# Nanobody mutations against a molybdopterin synthase sulfur carrier subunit

A loop phenylalanine, with a second aromatic ring close by in the sequence, distinguishes this site on the molybdopterin synthase sulfur carrier subunit from the TACK group of archaea. The binder is a nanobody (VHH). All structures and binding outcomes here are computed predictions, with no experimental measurements behind them.

Target sequence: MKITVVLAGAFREVAGEKELIEELPEGASLKDLISALASRYDDLFEDIAGRSGEVSRDVALIVNNAFVFKLDRKLKDGDRVIISDLIEVSLGGG

Starting nanobody: QVQLVESGGGVVQPGRSLRLSCAASGSISSISFMGWYRQAPGKQRELVASIYLGDGGTNYADSVKGRFTISRDNSKNTMYLQMNSLKPEDTAVYYCYAFVLNYEGGEVDGVKAYWGQGTQVTVSS

In silico complex, binder last:
Amino acid sequence: MKITVVLAGAFREVAGEKELIEELPEGASLKDLISALASRYDDLFEDIAGRSGEVSRDVALIVNNAFVFKLDRKLKDGDRVIISDLIEVSLGGG
Amino acid sequence: QVQLVESGGGVVQPGRSLRLSCAASGSISSISFMGWYRQAPGKQRELVASIYLGDGGTNYADSVKGRFTISRDNSKNTMYLQMNSLKPEDTAVYYCYAFVLNYEGGEVDGVKAYWGQGTQVTVSS
């Protein structure tokens, strides 16, 4: 199956890519996608989630139109995954 | 700029319910997602629930699935979290979040998060 990966924020800056197509086996999860990306980019994708599979609070993962909390989310052919750092805007300005 | 105001927190016994509200104001047309985070004493913030403002699609943390329901009121820019069957483990400060997807050249360029001051929920016998 083919997954469209959209890189934004710091991920785009470091990778030098705005969009990627990753081929994965049918039934693959977000964890499998992140592992495939980690094999191609030095350290960039290492800290997206902890060992429990919970997405870091500093990272936004969006599958199609759904914000994702854990990497065990199953993917489907043609899914669009946005990966970005999550920039918090503090109260009272920046 | 986006401002978020939470309300509805309180002290309740286990098994009871609460409904949290989050009113959004300011540049609200730019908001793509709204959600709830919570932070218990001595712990990191965790995502609880989110709703996509385009189609109303929802997601929940496993720890609250089947007990909590996120929803919004039509055109009032207010999001709700209905919390049923509350447990002591749900004790935390609950924060409303709004996520803004920034675009450049028709593509997502970044994600900004705004959050409110929080509302305390305490579940204790």

Numbering runs sequentially along each chain and follows no antibody scheme. At the start, binder Phe99 rests against target Phe67, while other CDR3 residues form backbone hydrogen bonds with target Gly9, Ile87 and Val89. Each round mutates the incumbent, the best nanobody so far.

## The Gly9 and Arg12 edge of the target

In round 1, N59W with D109Y pushes predicted binding downward. Binder Asp109 forms a salt bridge with target Arg12, whereas Tyr109 keeps only the backbone bond to Gly9. Binder Trp59 also loses the contact that Asn59 makes with target Ala66, so either loss could be responsible.

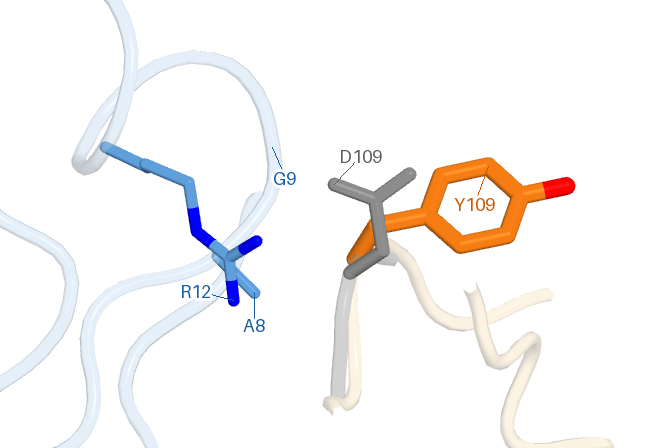
D109Y beside target Ala8, Gly9 and Arg12, with the old side chain gray, the new one orange and target residues blue. The close-ups each come from a single predicted structure, whose polar contacts are dashed; the text follows the consensus of the predictions, so the two can differ.

If N59K and D109Q are introduced, as in round 2, binding is expected to weaken. Binder Gln109 trades the salt bridge for a hydrogen bond to target Arg12, and Lys59 leaves target Ala66 to lie near the like-charged Arg73. Both changes plausibly worsen the electrostatics.

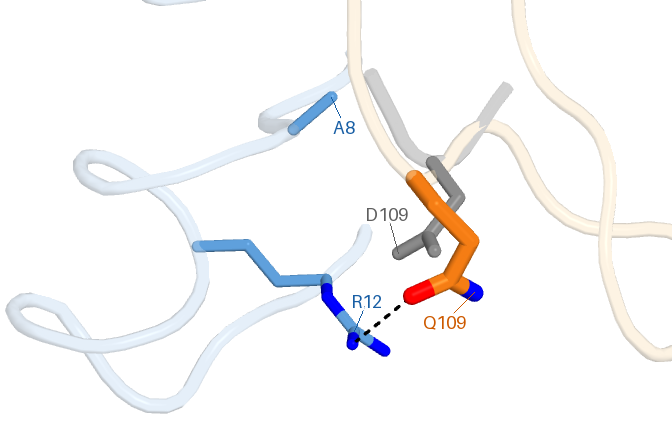
D109Q with target Ala8 and Arg12.

## CDR3 and the target's hydrophobic surface

In round 3, it would seem that F99R with V108W leaves predicted affinity far lower. In the incumbent, binder Phe99 and Val108 lie against target Phe67 and Ile82, respectively. A charge at the first site or bulk at the second may fit poorly, but the variant cannot be placed reliably enough to tell.

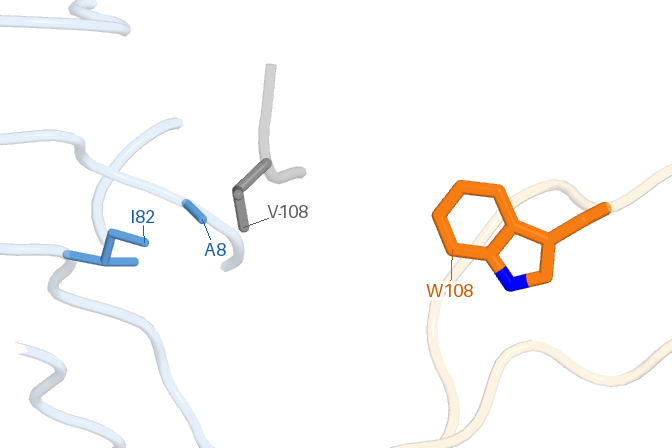
V108W, laid onto the incumbent's pose, with target Ala8 and Ile82.

Round 4, N102D with K112L, moves computed binding essentially nowhere. Binder position 102 makes no lasting contact in either form. Leu112 touches target Ile87 where Lys112 touches Val89, exchanging one hydrophobic neighbor for another.

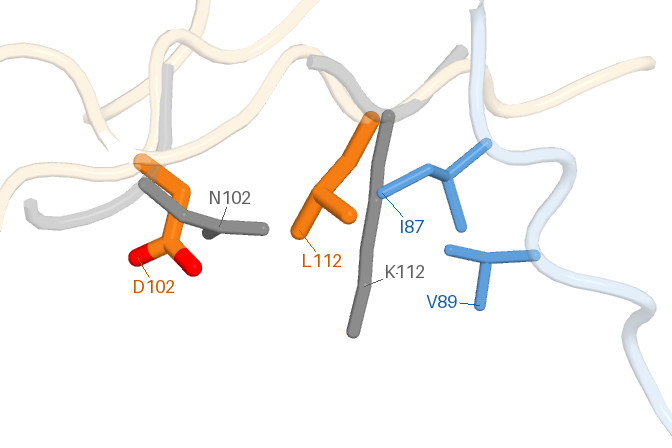
K112L and N102D with target Ile87 and Val89.

With F99W and V111F in round 5, binding is predicted to weaken. Binder Val111 sits against target Ala60 and Leu86, and Phe99 against target Phe67. Larger side chains may crowd these sites, although the variant's pose is too uncertain to show it. The starting design remains the incumbent.

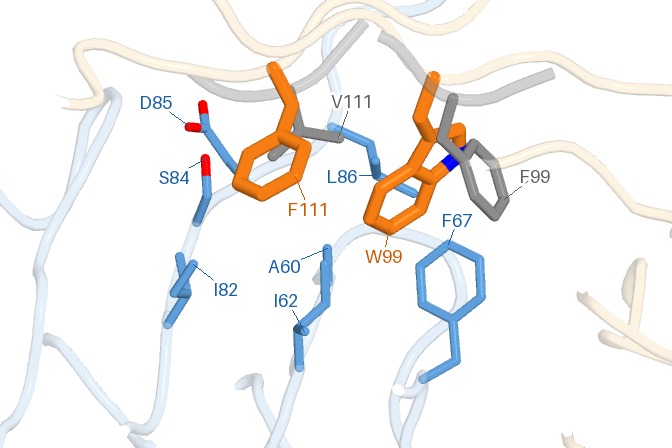
V111F and F99W with target residues including Ala60, Ile62, Phe67 and Leu86.

## The target's Phe67 loop

Round 6, F33N with K112L, appears to leave modelled affinity higher, and both mutations are carried forward. Binder Phe33 contacts target Ile62 and Asn65, while the smaller Asn33 meets Phe67. Binder Leu112 now spans target Ile87 and Val89, a good match for an aliphatic side chain. The neutral result in round 4 points toward F33N or the combination, though neither mutation is tested alone.

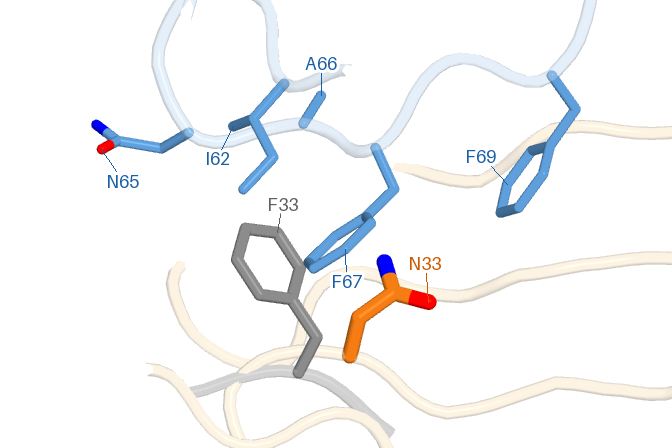
F33N with target Ile62, Asn65, Ala66, Phe67 and Phe69.

In round 7, Y52D with D109T pushes predicted binding upward, giving a new incumbent. Binder Tyr52 leans on target Asn65, whereas Asp52 touches Ala66 and hydrogen-bonds to the Phe67 backbone, which may anchor CDR2. Binder Thr109 preserves the backbone bond to target Gly9. Asp109 already lacks its salt bridge after round 6, so replacing it may now cost little.

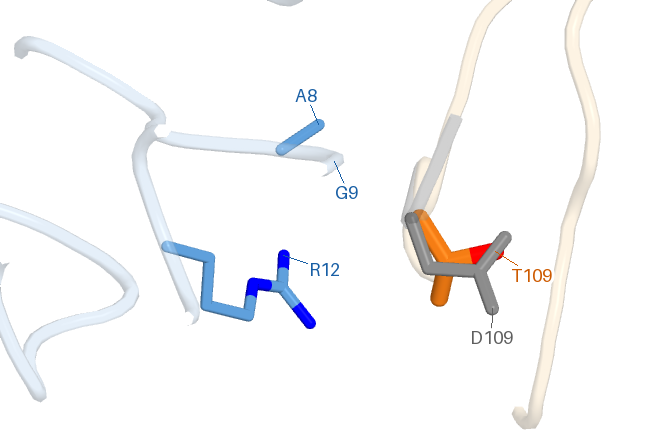
D109T with target Ala8, Gly9 and Arg12.

If S50L and Y97M are added in round 8, binding is expected to weaken sharply. Binder Leu50 contacts target Phe69 as Ser50 does, while Met97 loses the glancing contact of Tyr97 with that ring. Binder Asp52 also detaches from target Ala66 and the Phe67 backbone, perhaps because the bulkier leucine displaces CDR2.

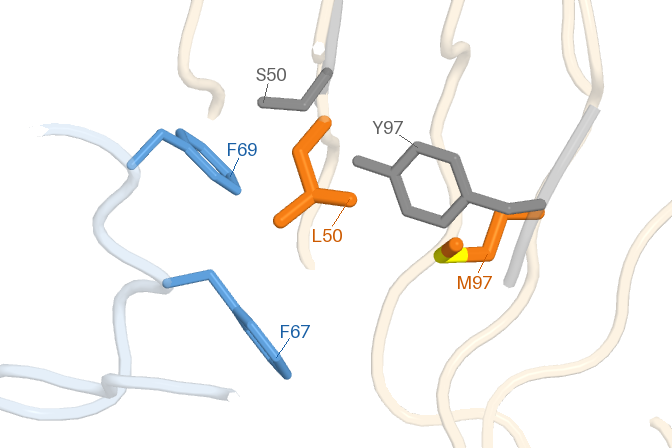
S50L and Y97M with target Phe67 and Phe69.

It would seem that F99I with T109M, in round 9, leaves computed affinity much lower. Binder Phe99 by now reaches target Phe67, Phe69 and Leu86, but Ile99 reaches only Phe67, and binder Asp52 again loses its hold. A broad ring may be needed to span this patch. New contacts, including binder Met109 against target Arg12 and a salt bridge from binder Arg45 to target Glu88, do not compensate.

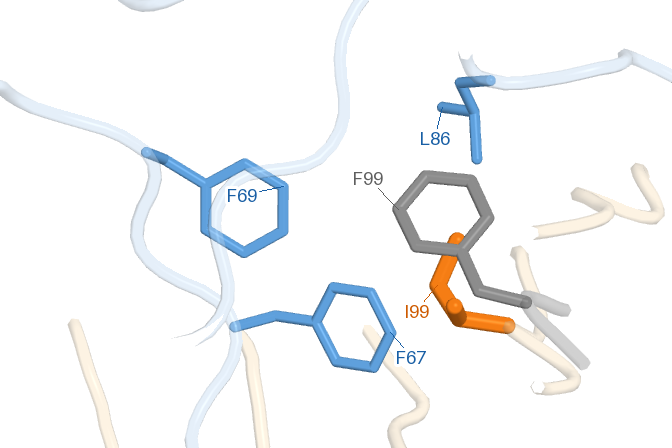
F99I with target Phe67, Phe69 and Leu86.

Round 10, D55N with F99Y, shifts predicted binding in neither direction, and the incumbent stays. Binder Tyr99 retains the phenylalanine's contacts with target Phe67, Phe69 and Leu86, as suits a similar ring. Binder residue 55 only grazes target Ala66 in either form.

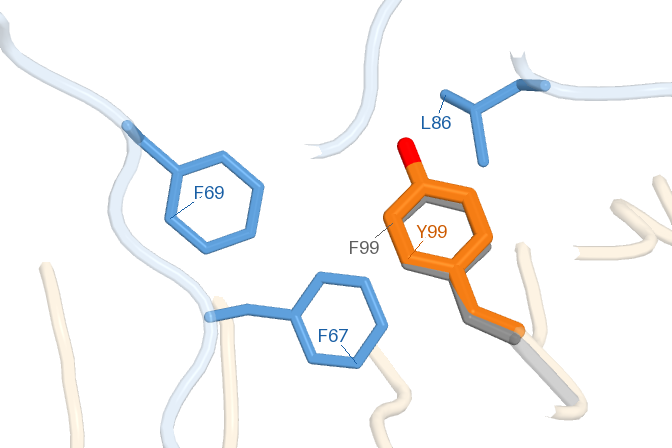
F99Y with target Phe67, Phe69 and Leu86.

When D52I and N59V enter in round 11, modelled binding weakens. Binder Ile52 still touches target Ala66, but its hydrocarbon side chain cannot hydrogen-bond to the Phe67 backbone. Binder Val59 merely brushes target Phe69, against which Asn59 rests, and binder Ala113 loses target Leu86. Any of these losses could contribute.

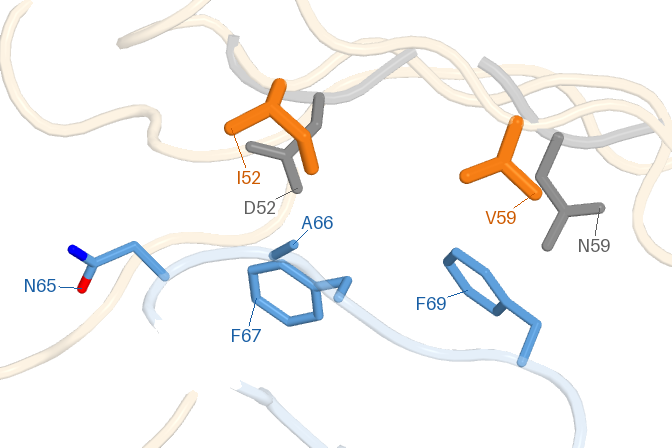
D52I and N59V with target Asn65, Ala66, Phe67 and Phe69.

In round 12, N33V with D52I appears to leave predicted affinity far lower. Both new side chains touch target Phe67, but the hydrogen bond from binder Asp52 and its contact with target Ala66 are gone. Binder Leu47 and Ala113 also lose target Phe69 and Leu86, respectively. Nonpolar contact seems a poor substitute for the polar pair.

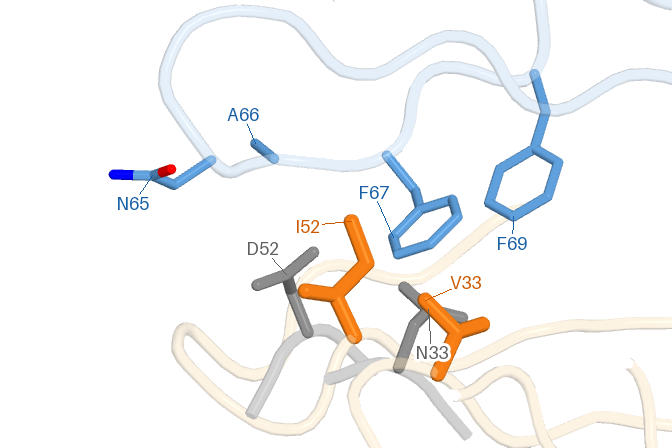
D52I and N33V with target Asn65, Ala66, Phe67 and Phe69.

## The target's C-terminal segment

Round 13, L101V with A113W, pushes computed binding downward. Binder residue 101 stays against target Phe67. Like alanine, binder Trp113 touches target Leu86 and Glu88 and pairs with the backbone of Ile87 and Val89. The contacts do not explain the decline.

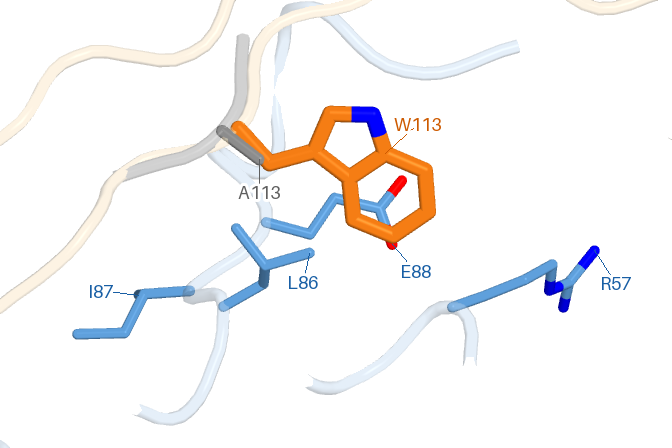
A113W with target Arg57, Leu86, Ile87 and Glu88.

If T109D and L112G are introduced in round 14, binding is predicted to weaken. The restored binder Asp109 keeps the backbone bond to target Gly9 without recovering its salt bridge. Binder Gly112 only skims target Leu86 and Ile87, giving up the leucine's packing against Ile87 and Val89. Lost hydrophobic contact and a more flexible backbone are plausible causes.

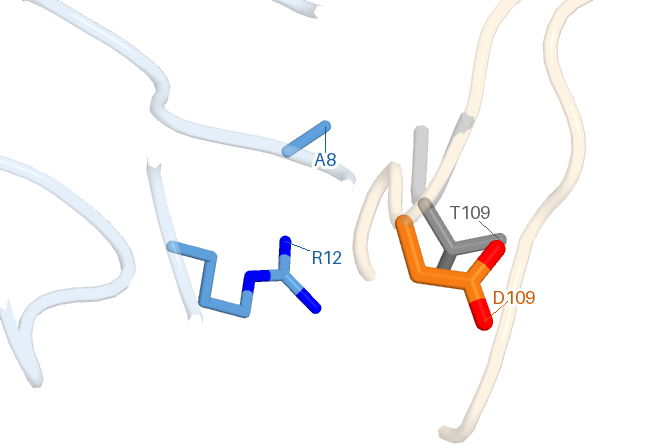
T109D with target Ala8 and Arg12.

## Around target Phe67, Phe69 and Leu86

In round 15, it would seem that L53I with F99Y leaves predicted affinity higher, and this variant becomes the incumbent. Binder residue 53 has no stable target contact before or after, and Tyr99 meets target Phe67, Phe69 and Leu86 just as Phe99 does. Since F99Y with D55N is neutral in round 10, an indirect effect of Ile53 is possible, but the contacts leave the gain unexplained.

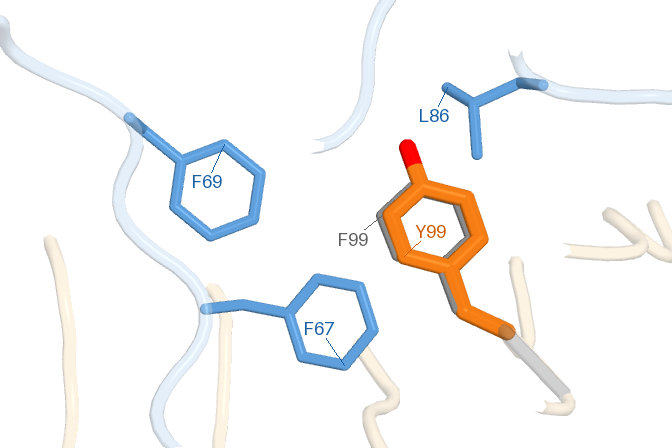
F99Y beside target Phe67, Phe69 and Leu86.

Round 16, D52L with Y99K, drives modelled binding steeply downward. The mutations remove the carboxylate that bonds to the target's Phe67 backbone and put a charge in place of the ring covering Phe67, Phe69 and Leu86. Either could be damaging, but no dependable pose emerges to distinguish them.

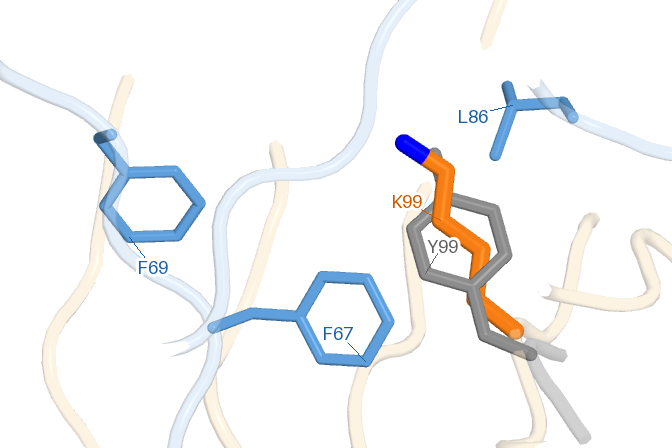
Y99K with target Phe67, Phe69 and Leu86.

With N33D and D55N in round 17, binding is expected to weaken. Binder Asp33 touches target Phe69 as well as Phe67, and Asn55 gains a faint contact with target Ala66. Binder Asp52, however, loses its hydrogen bond to the target backbone, possibly because another negative charge by the same loop disturbs it.

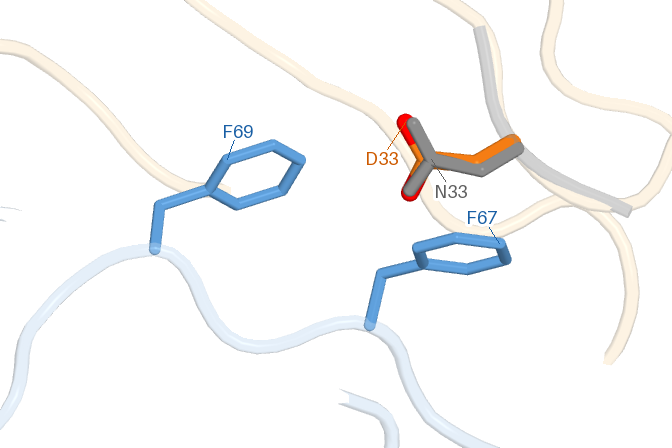
N33D with target Phe67 and Phe69.

## The whole interface

The best design overall comes from round 15. It carries F33N, Y52D, L53I, F99Y, D109T and K112L, has a confidently modelled interface, and is predicted to bind far better than the starting nanobody.

Final nanobody: QVQLVESGGGVVQPGRSLRLSCAASGSISSISNMGWYRQAPGKQRELVASIDIGDGGTNYADSVKGRFTISRDNSKNTMYLQMNSLKPEDTAVYYCYAYVLNYEGGEVTGVLAYWGQGTQVTVSS

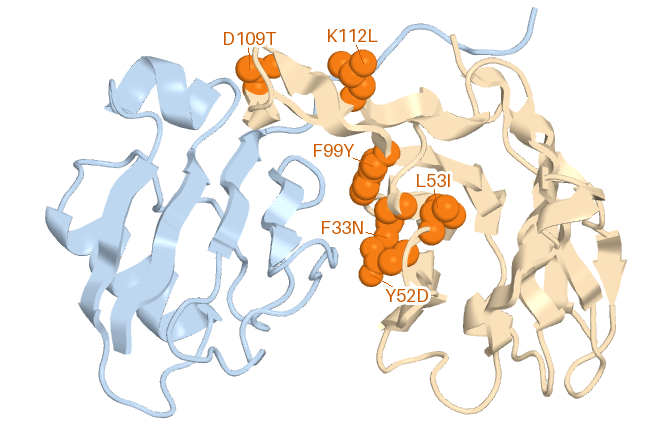
The final complex, with the target pale blue, the binder pale orange and side chains that differ from the start as orange spheres.

The predictions favor phenylalanine or tyrosine at binder position 99, covering target Phe67, Phe69 and Leu86. Along the target's Phe67 loop they favor small polar binder residues: Asn33 and Ser50 against the rings, and Asp52 and Asn59 hydrogen-bonded to the backbone.

At the target's C-terminal segment, the favored design keeps compact binder Val111 and Ala113 paired with the backbone, and Leu112 across target Ile87 and Val89. Binder Val108 rests on target Ile82, and Thr109 holds the backbone bond to target Gly9 without needing a charge. Binder Asp62 and Glu107 form salt bridges with target Lys70 and Lys18, though their contribution is untested.

Because mutations come in pairs, single-residue preferences remain inferences. With that limit, the predictions disfavor a positive, aliphatic or oversized side chain at binder position 99, an aliphatic one at 52, a negative charge at 33, glycine at 112, and added bulk at 50, 108, 111 or 113.